The binding site on this isochorismatase-like domain-containing protein posed a mixed chemical problem. Leucines, an isoleucine and a tryptophan offered nonpolar surface, but they lay among polar and charged groups on helices and loops. A binder had to cover the former without stranding the latter away from water or a partner.

Target sequence: MKSAVLVIDMTNDFLTGALKNDRALKTIQPISDLLTKARAQGTPVVYVSDEHYKEDHELKIWGDHSMKGTWGGQITDELAPKSGDYSFEKRTYSAFFETGLDTLLRELNVDNVILTGVVTNICIQHSAADACLRGYEITVPKETTEALSDEDYDYALNYIKTMYGAKIVSVDEAL

Starting binder, a 79-residue minibinder: RTLKEQLADLYFEVGEARQEAGDDPEAVDLYRRFFALFRRYYDAEKRGDPAPVFEAIARDHRALQREVRAFLRRLAAAR

Predicted structure:
Amino acid sequence: MKSAVLVIDMTNDFLTGALKNDRALKTIQPISDLLTKARAQGTPVVYVSDEHYKEDHELKIWGDHSMKGTWGGQITDELAPKSGDYSFEKRTYSAFFETGLDTLLRELNVDNVILTGVVTNICIQHSAADACLRGYEITVPKETTEALSDEDYDYALNYIKTMYGAKIVSVDEAL
Amino acid sequence: RTLKEQLADLYFEVGEARQEAGDDPEAVDLYRRFFALFRRYYDAEKRGDPAPVFEAIARDHRALQREVRAFLRRLAAAR
Repeated sequence: MKSAVLVIDMTNDFLTGALKNDRALKTIQPISDLLTKARAQGTPVVYVSDEHYKEDHELKIWGDHSMKGTWGGQITDELAPKSGDYSFEKRTYSAFFETGLDTLLRELNVDNVILTGVVTNICIQHSAADACLRGYEITVPKETTEALSDEDYDYALNYIKTMYGAKIVSVDEAL
Repeated sequence: RTLKEQLADLYFEVGEARQEAGDDPEAVDLYRRFFALFRRYYDAEKRGDPAPVFEAIARDHRALQREVRAFLRRLAAAR
């Protein structure tokens, strides 16, 4: 099995900016540690983050956030991409929706996606659905994702496990 | 307030400093010093370190918080 680590929506607006979430702070170090290990082993690291235009429908739901060209749309400094990492922009929840992610993963012969980032019951859950429908195995390191509440977090992880066959693991077991 | 909650509050404050001041060297330095402090907290939690380790982190948190708040006040005064 060949894995890739996906880093989803770890941008300033989701952490300290427009849609700030103090629960997400604790995910940064586990993700950072996982990425260091992944790069050392030659495991692909792929960032997929919101980059919105004013016209995007989602902004009517959440307000302006992660806008193209803004600090709020930049990946947090602590998780900054490194040479050899891949990056895609998305305009809605799923990392697979209208992105080049699936094509890249196929070209890399990846068959297991390790999902990290925020928000567990939104972008992570929708990305897990799309991964499942495309035949990927799914791993979710529980320390590397967070929701806006414990209830949403617990529900989403159980849903991803039971409905998409994902492995919920500790971050130390993910690679 | 717990140390974890205090660190979360400081996280938002260093984020505000970066958002308002961009790549200002002081804002960048405060932000980096916050993550060094949070790394110490994260590692101490994971190891199960004794109370004196967390007391040292809490003292350094209060010192850094004072610097961050002073910087934010200077930004507000400059507007």

All structures and outcomes described here came from computation, and none was measured in an experiment. Each trial mutated the reference, meaning the best design up to that point, and was compared with it.

## Trial 1: positions 15 and 19

With arginine in place of Gly15 and methionine in place of Gln19, the binder was predicted to bind far more weakly. Both sat on its first helix, where Gly15 had grazed target Thr16 and Trp71, and Gln19 had rested against that tryptophan. No reliable pose emerged. Arginine may have lacked room where glycine had fitted, but the two mutations were not separated.

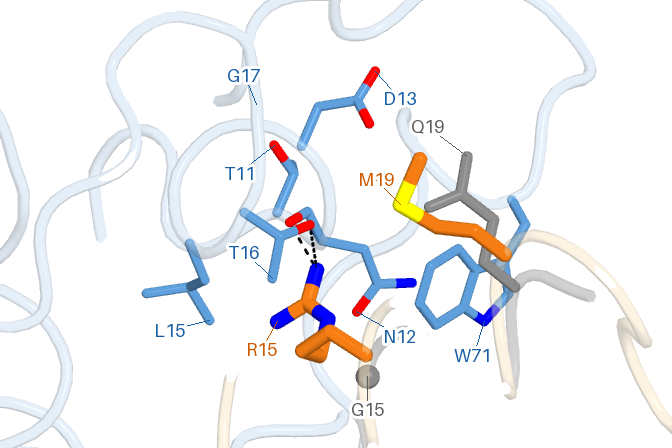
Arginine in place of Gly15 and methionine in place of Gln19 near target Thr16 and Trp71, with old side chains gray, new ones orange and target residues blue. In every panel, a dashed line is a polar contact in that particular model; the description keeps to bonds found in a majority of the models.

## Trial 2: positions 18 and 39

Tryptophan in place of Arg18 and isoleucine in place of Arg39 sent computed binding sharply down. Arg18 had lain against target Trp71 and formed a salt bridge with Asp77. Arg39, on the second helix, had hydrogen-bonded to target Gln29 and paired with Asp33. The variant could not be placed with confidence, plausibly because neither replacement could pair with an acid.

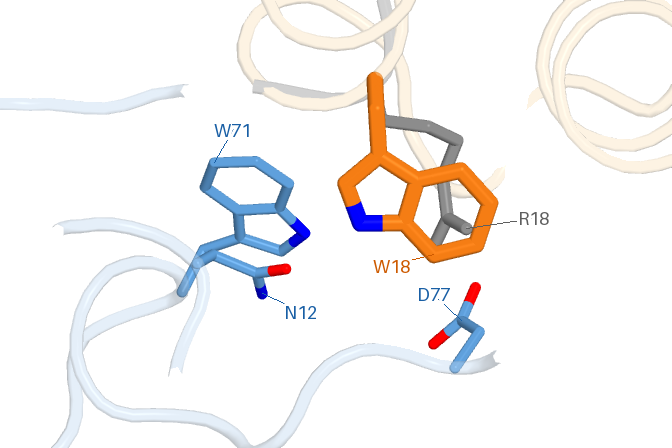
Tryptophan in place of Arg18, overlaid on the reference pose near target Trp71 and Asp77.

## Trial 3: positions 8 and 19

Valine in place of Ala8 and glutamate in place of Gln19 gave stronger predicted binding. Alanine had scarcely reached target Asp22 and Leu25, whereas the larger valine packed against Asp22. Glu19 kept the contact with target Trp71, though it brought a like charge near Asp13, and binder Phe12 lost target Asn21. Better filling at position 8 was a plausible but unisolated cause. This design became the reference.

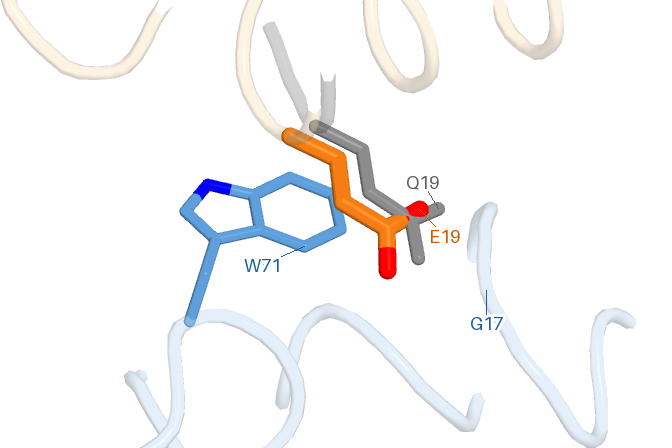
Glutamate in place of Gln19, with target Gly17 and Trp71.

## Trial 4: positions 4 and 19

Glutamate in place of Lys4 and aspartate in place of Glu19 left computed binding about the same. The mutations relieved like-charge pairings with target Lys26 and Asp13, respectively, but Glu4 only brushed Lys26 and formed no salt bridge. Asp19 still met target Trp71. Those repulsions may have cost little, and the reference stayed.

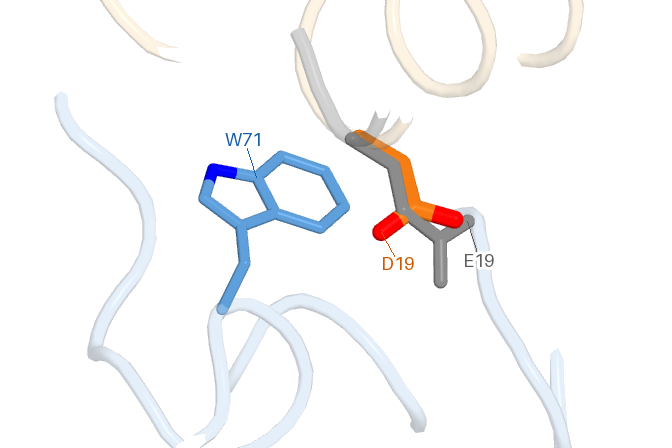
Aspartate in place of Glu19, beside target Trp71.

## Trial 5: position 35

With valine in place of Phe35, the design was expected to be a much weaker binder. The ring had reached from the second helix to target Ile28 and Glu78, while valine touched only Glu78. Binder Tyr31 also lost its packing against target Asp77, and binder Phe34 lost Leu25. This lone mutation suggested that the ring both covered nonpolar surface and helped seat its neighbors.

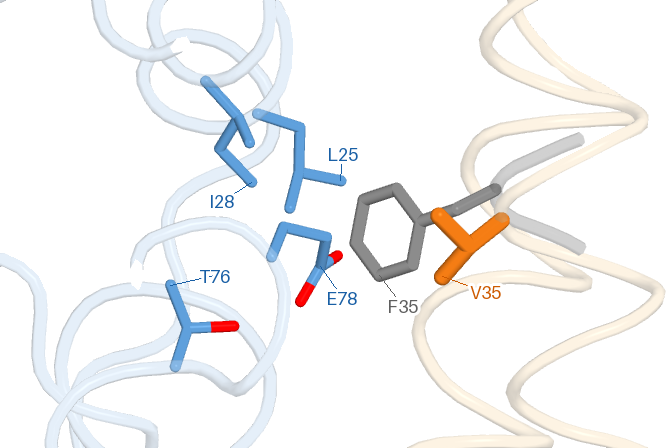
Valine in place of Phe35, among target Leu25, Ile28, Thr76 and Glu78.

## Trial 6: positions 12, 34 and 35

Predicted binding was far weaker with aspartate in place of Phe12, tyrosine in place of Phe34 and lysine in place of Phe35. Phe12 had covered target Thr16, Lys20 and Asp22, Phe34 had met Leu25, and Phe35 had spanned Ile28 and Glu78. The variant found no dependable pose. Putting charges where rings had packed probably carried a cost in shedding water, though no mutation could be singled out.

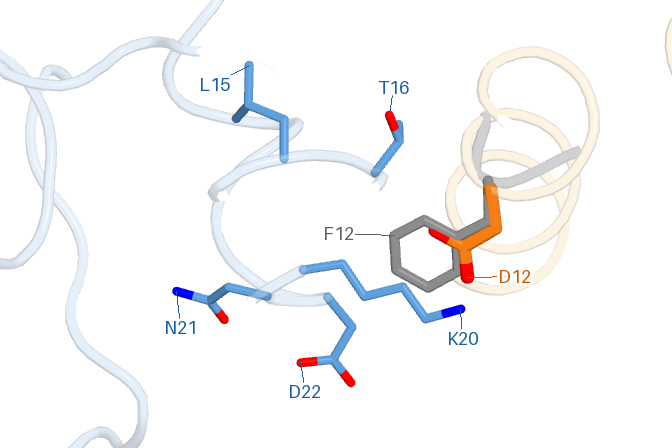
Aspartate in place of Phe12, superimposed on the reference pose near target Thr16, Lys20 and Asp22.

## Trial 7: positions 6, 11 and 38

Arginine in place of Gln6, leucine in place of Tyr11 and tyrosine in place of Phe38 drove computed binding far down. Position 6 made no lasting target contact in either form. Leu11 still met target Leu15, Thr16 and Leu25, and Tyr38 added target Gln29 to the Leu25 contact of Phe38. The contacts alone did not explain the drop.

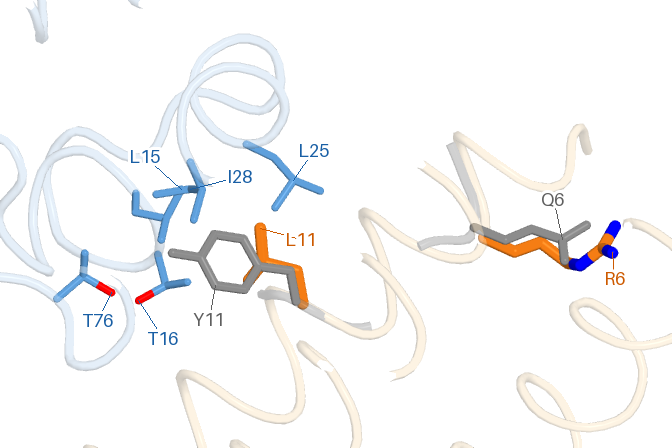
Leucine in place of Tyr11 and arginine in place of Gln6, with target Leu15, Thr16, Leu25 and Ile28.

## Trial 8: position 38

Carrying only tyrosine in place of Phe38, the binder was predicted to bind more tightly. The ring stayed on target Leu25 and now also reached Gln29. A hydroxyl-tipped ring plausibly suited this border between nonpolar and polar surface, although no hydrogen bond appeared. The previous loss therefore pointed to Leu11 or Arg6, more likely Leu11 since it touched the target. Tyr38 joined the reference.

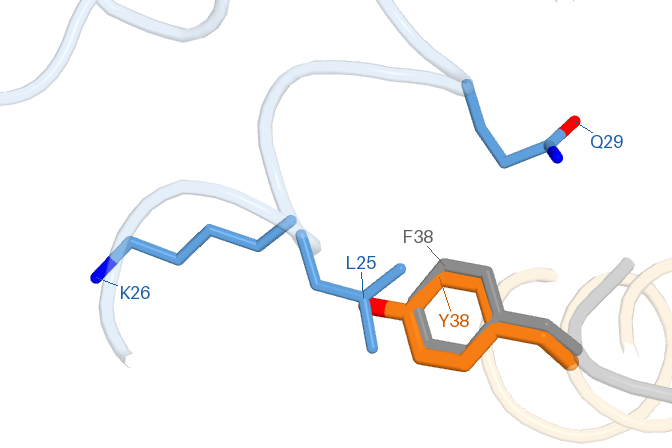
Tyrosine in place of Phe38, beside target Leu25, Lys26 and Gln29.

## Trial 9: positions 19, 31 and 34

Glutamine in place of Glu19, lysine in place of Tyr31 and leucine in place of Phe34 made predicted binding much weaker. Gln19 stayed on target Trp71. Lys31 kept the hydrogen bond to target Thr76 and added salt bridges to Asp77 and Glu78, but Leu34 lost Leu25. Binder Tyr11 traded target Leu15 and Ile28 for a hydrogen bond to Glu78, while binder Tyr38 lost Gln29 and Tyr42 gained Lys26. The new polar contacts apparently could not repay the lost packing.

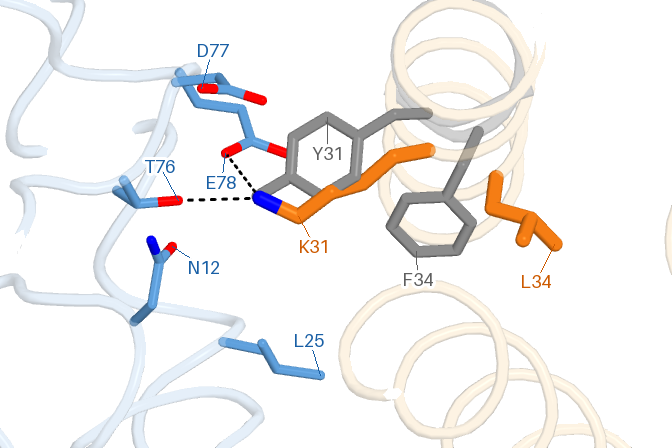
Lysine in place of Tyr31 and leucine in place of Phe34, with target Leu25, Thr76, Asp77 and Glu78.

## Trial 10: positions 1 and 16

With glutamine in place of Arg1 and arginine in place of Glu16, computed binding went down. Neither binder position, one in the terminal loop and one on the first helix, held a steady target contact before or after. The contacts offered no explanation.

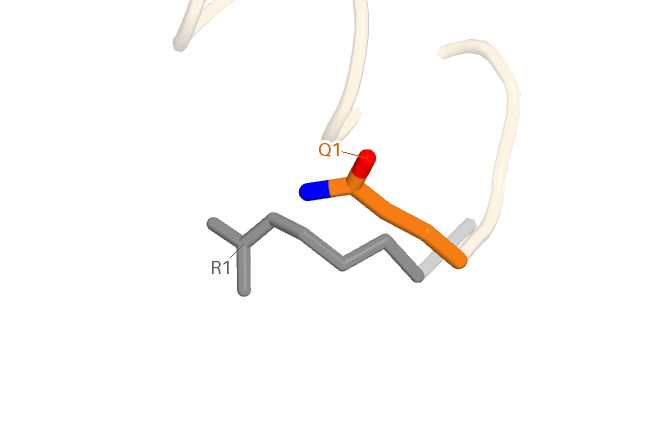
Glutamine in place of Arg1, with no target residue near enough to draw.

## Trial 11: positions 31, 35 and 42

A design with phenylalanine in place of Tyr31, arginine in place of Phe35 and methionine in place of Tyr42 was expected to be a far weaker binder. Tyr31 had engaged target Thr76 and Asp77, Phe35 had met Ile28 and Glu78, and Tyr42 had lain over Gln29 and Pro30. No trustworthy pose resulted. Losing the ring at position 35 might have sufficed, given the valine result, but all three mutations remained suspects.

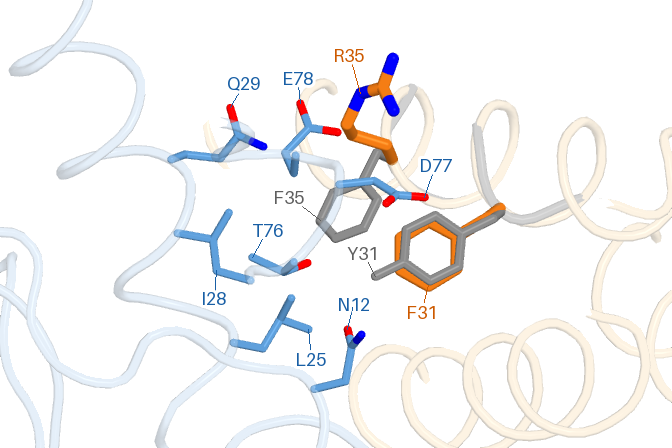
Arginine in place of Phe35 and phenylalanine in place of Tyr31, laid onto the reference pose near target Ile28, Thr76, Asp77 and Glu78.

## Trial 12: positions 9, 11 and 19

Computed binding fell steeply with glutamate in place of Asp9, leucine in place of Tyr11 and lysine in place of Glu19. Position 9 stayed clear of the target. Lys19 kept target Trp71 and ended the like-charge pairing with Asp13. Leu11 retained target Leu15, Thr16 and Leu25 but fell short of Ile28. A second large loss involving Leu11 suggested that the longer aromatic side chain mattered, though neither trial isolated it.

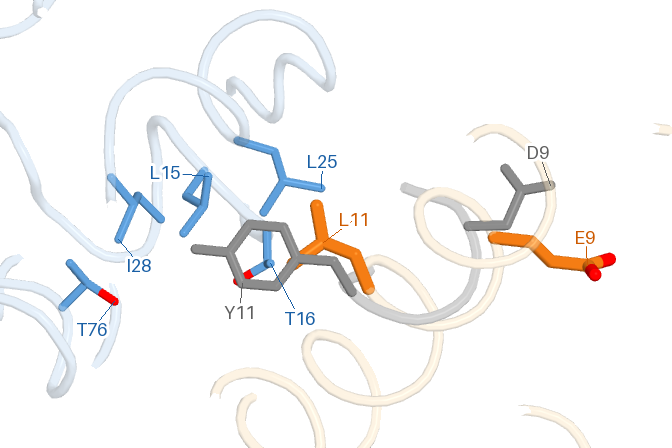
Leucine in place of Tyr11 and glutamate in place of Asp9, with target Leu15, Thr16, Leu25 and Ile28.

## Trial 13: positions 1, 4 and 31

With glutamine in place of Arg1, glutamate in place of Lys4 and serine in place of Tyr31, predicted binding was stronger. Gln1 made no steady contact, and Glu4 removed the like charge near target Lys26. Ser31 gave up the hydrogen bond to target Thr76 and only skimmed Asp77. Meanwhile binder Val8 gained target Leu25, and binder Glu19 no longer sat close to Asp13. The smaller serine may have let the helices settle, but the credit belonged to the set, which became the reference.

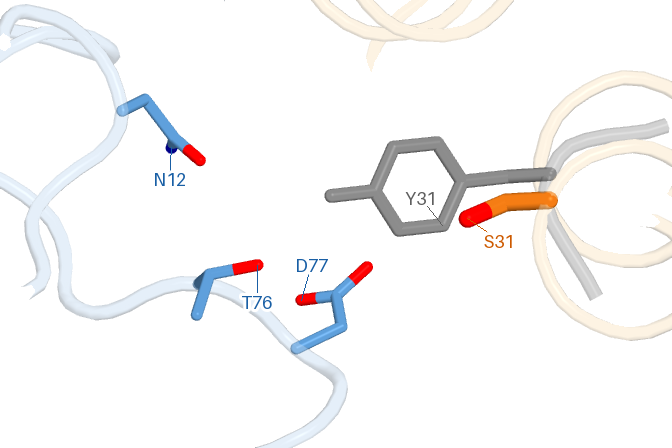
Serine in place of Tyr31, near target Asn12, Thr76 and Asp77.

## Trial 14: positions 35, 39 and 42

Isoleucine in place of Phe35, methionine in place of Arg39 and tryptophan in place of Tyr42 yielded a design predicted to bind much more weakly. The original residues had together engaged target Ile28, Gln29, Pro30, Asp33 and Glu78, and the variant's placement was uncertain. Isoleucine probably lacked the ring's reach, and methionine could not supply arginine's salt bridge, but their separate effects were unknown.

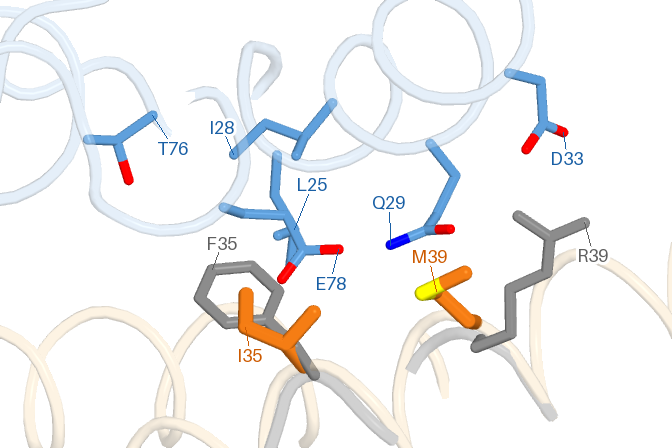
Isoleucine in place of Phe35 and methionine in place of Arg39, overlaid on the reference pose near target Ile28, Gln29, Asp33 and Glu78.

## Trial 15: position 46

Arginine in place of Lys46 left predicted binding essentially unchanged. Either side chain formed a salt bridge from the second helix to target Asp172, so the two positive groups appeared interchangeable. Binder Arg18 lost its packing against target Trp71 with no evident net cost. The reference kept lysine.

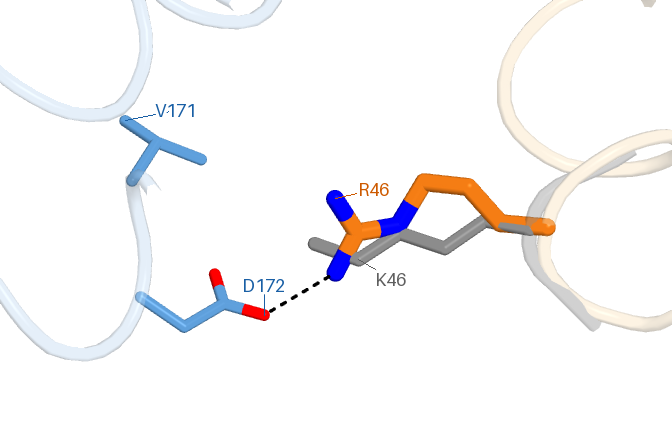
Arginine in place of Lys46, beside target Val171 and Asp172.

## Trial 16: positions 12 and 34

With isoleucine in place of Phe12 and tryptophan in place of Phe34, computed binding went down heavily. Ile12 held target Lys20 but lost Thr16 and Asp22, and Trp34 failed to keep Leu25. Binder Tyr11 gained a hydrogen bond to target Thr76 but left Leu15, and binder Tyr38 left Leu25. Both replacements were hydrophobic, which suggested that shape mattered as well.

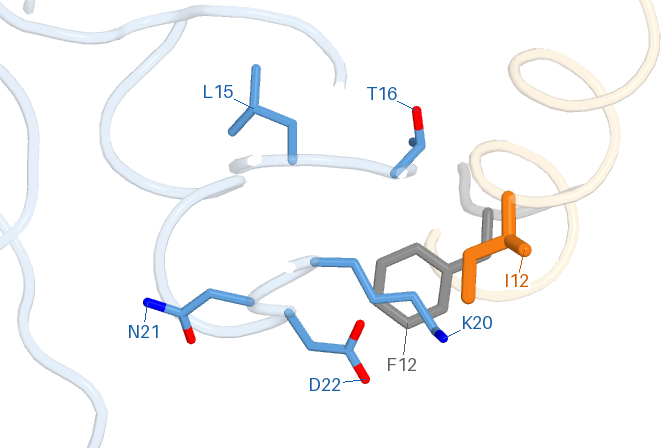
Isoleucine in place of Phe12, with target Thr16, Lys20 and Asp22.

## Trial 17: positions 12, 19 and 42

Isoleucine in place of Phe12, glutamine in place of Glu19 and methionine in place of Tyr42 gave far weaker predicted binding. Ile12 kept target Thr16 and Lys20 but lost Asp22, while Gln19 stayed on Trp71. Met42 touched target Lys26 instead of Gln29 and Pro30, and binder Val8 lost Leu25. Flat rings probably covered these surfaces better, though the loss could not be apportioned.

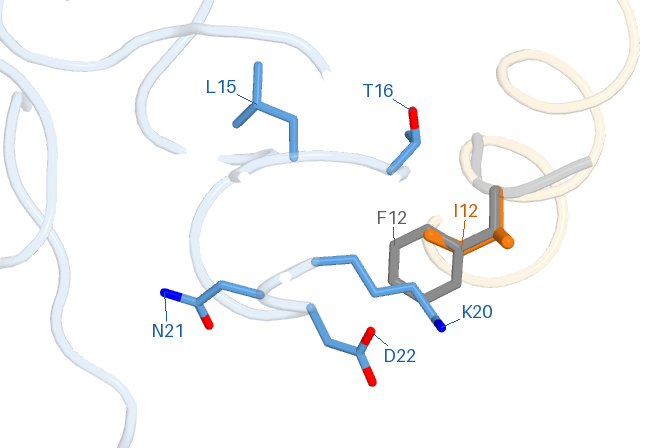
Isoleucine in place of Phe12, near target Leu15, Thr16, Lys20, Asn21 and Asp22.

## What the target favored

The best design was the reference from trial 13, which differed from the start by Gln1, Glu4, Val8, Glu19, Ser31 and Tyr38. It had a confidently modelled interface and was predicted to bind far more tightly than the starting binder.

Final sequence: QTLEEQLVDLYFEVGEAREEAGDDPEAVDLSRRFFALYRRYYDAEKRGDPAPVFEAIARDHRALQREVRAFLRRLAAAR

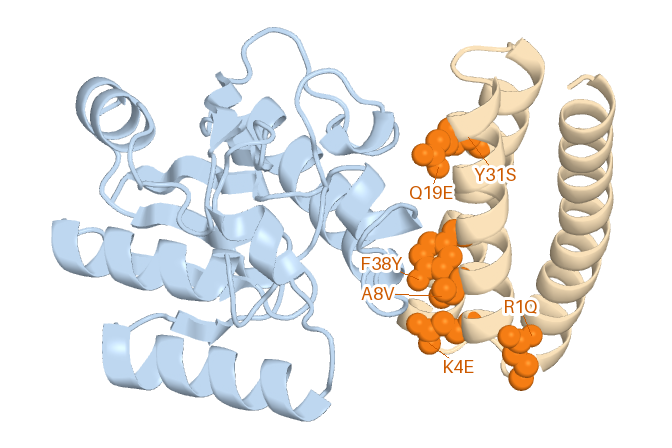
The whole final complex, with the target pale blue, the binder pale orange and side chains that differ from the start as orange spheres.

The predictions favored an aromatic core. On the first helix, binder Tyr11 covered target Leu15, Thr16, Leu25 and Ile28, Phe12 lay over Thr16, Lys20 and Asp22, and the compact Val8 filled in by Asp22 and Leu25. On the second, binder Phe34 met target Leu25, Phe35 met Ile28 and Glu78, Tyr38 spanned Leu25, Lys26 and Gln29, and Tyr42 covered Gln29 and Pro30. Phe35 and Tyr38 had the clearest support, from single mutations.

Around that core, the favored designs kept positive side chains facing the target's acids: binder Arg18 at Asp77, Arg39 at Asp33, and lysine or arginine at position 46 facing Asp172. Glutamate or aspartate appeared to serve at position 19 beside target Trp71, and position 31 needed neither a ring nor its hydrogen bond. Mostly on the evidence of combined mutations, the predictions argued against aliphatic or charged replacements for the core rings, changes to Phe34, a bulky residue at Gly15, removal of the interface arginines, and polar contacts gained at the expense of nonpolar packing.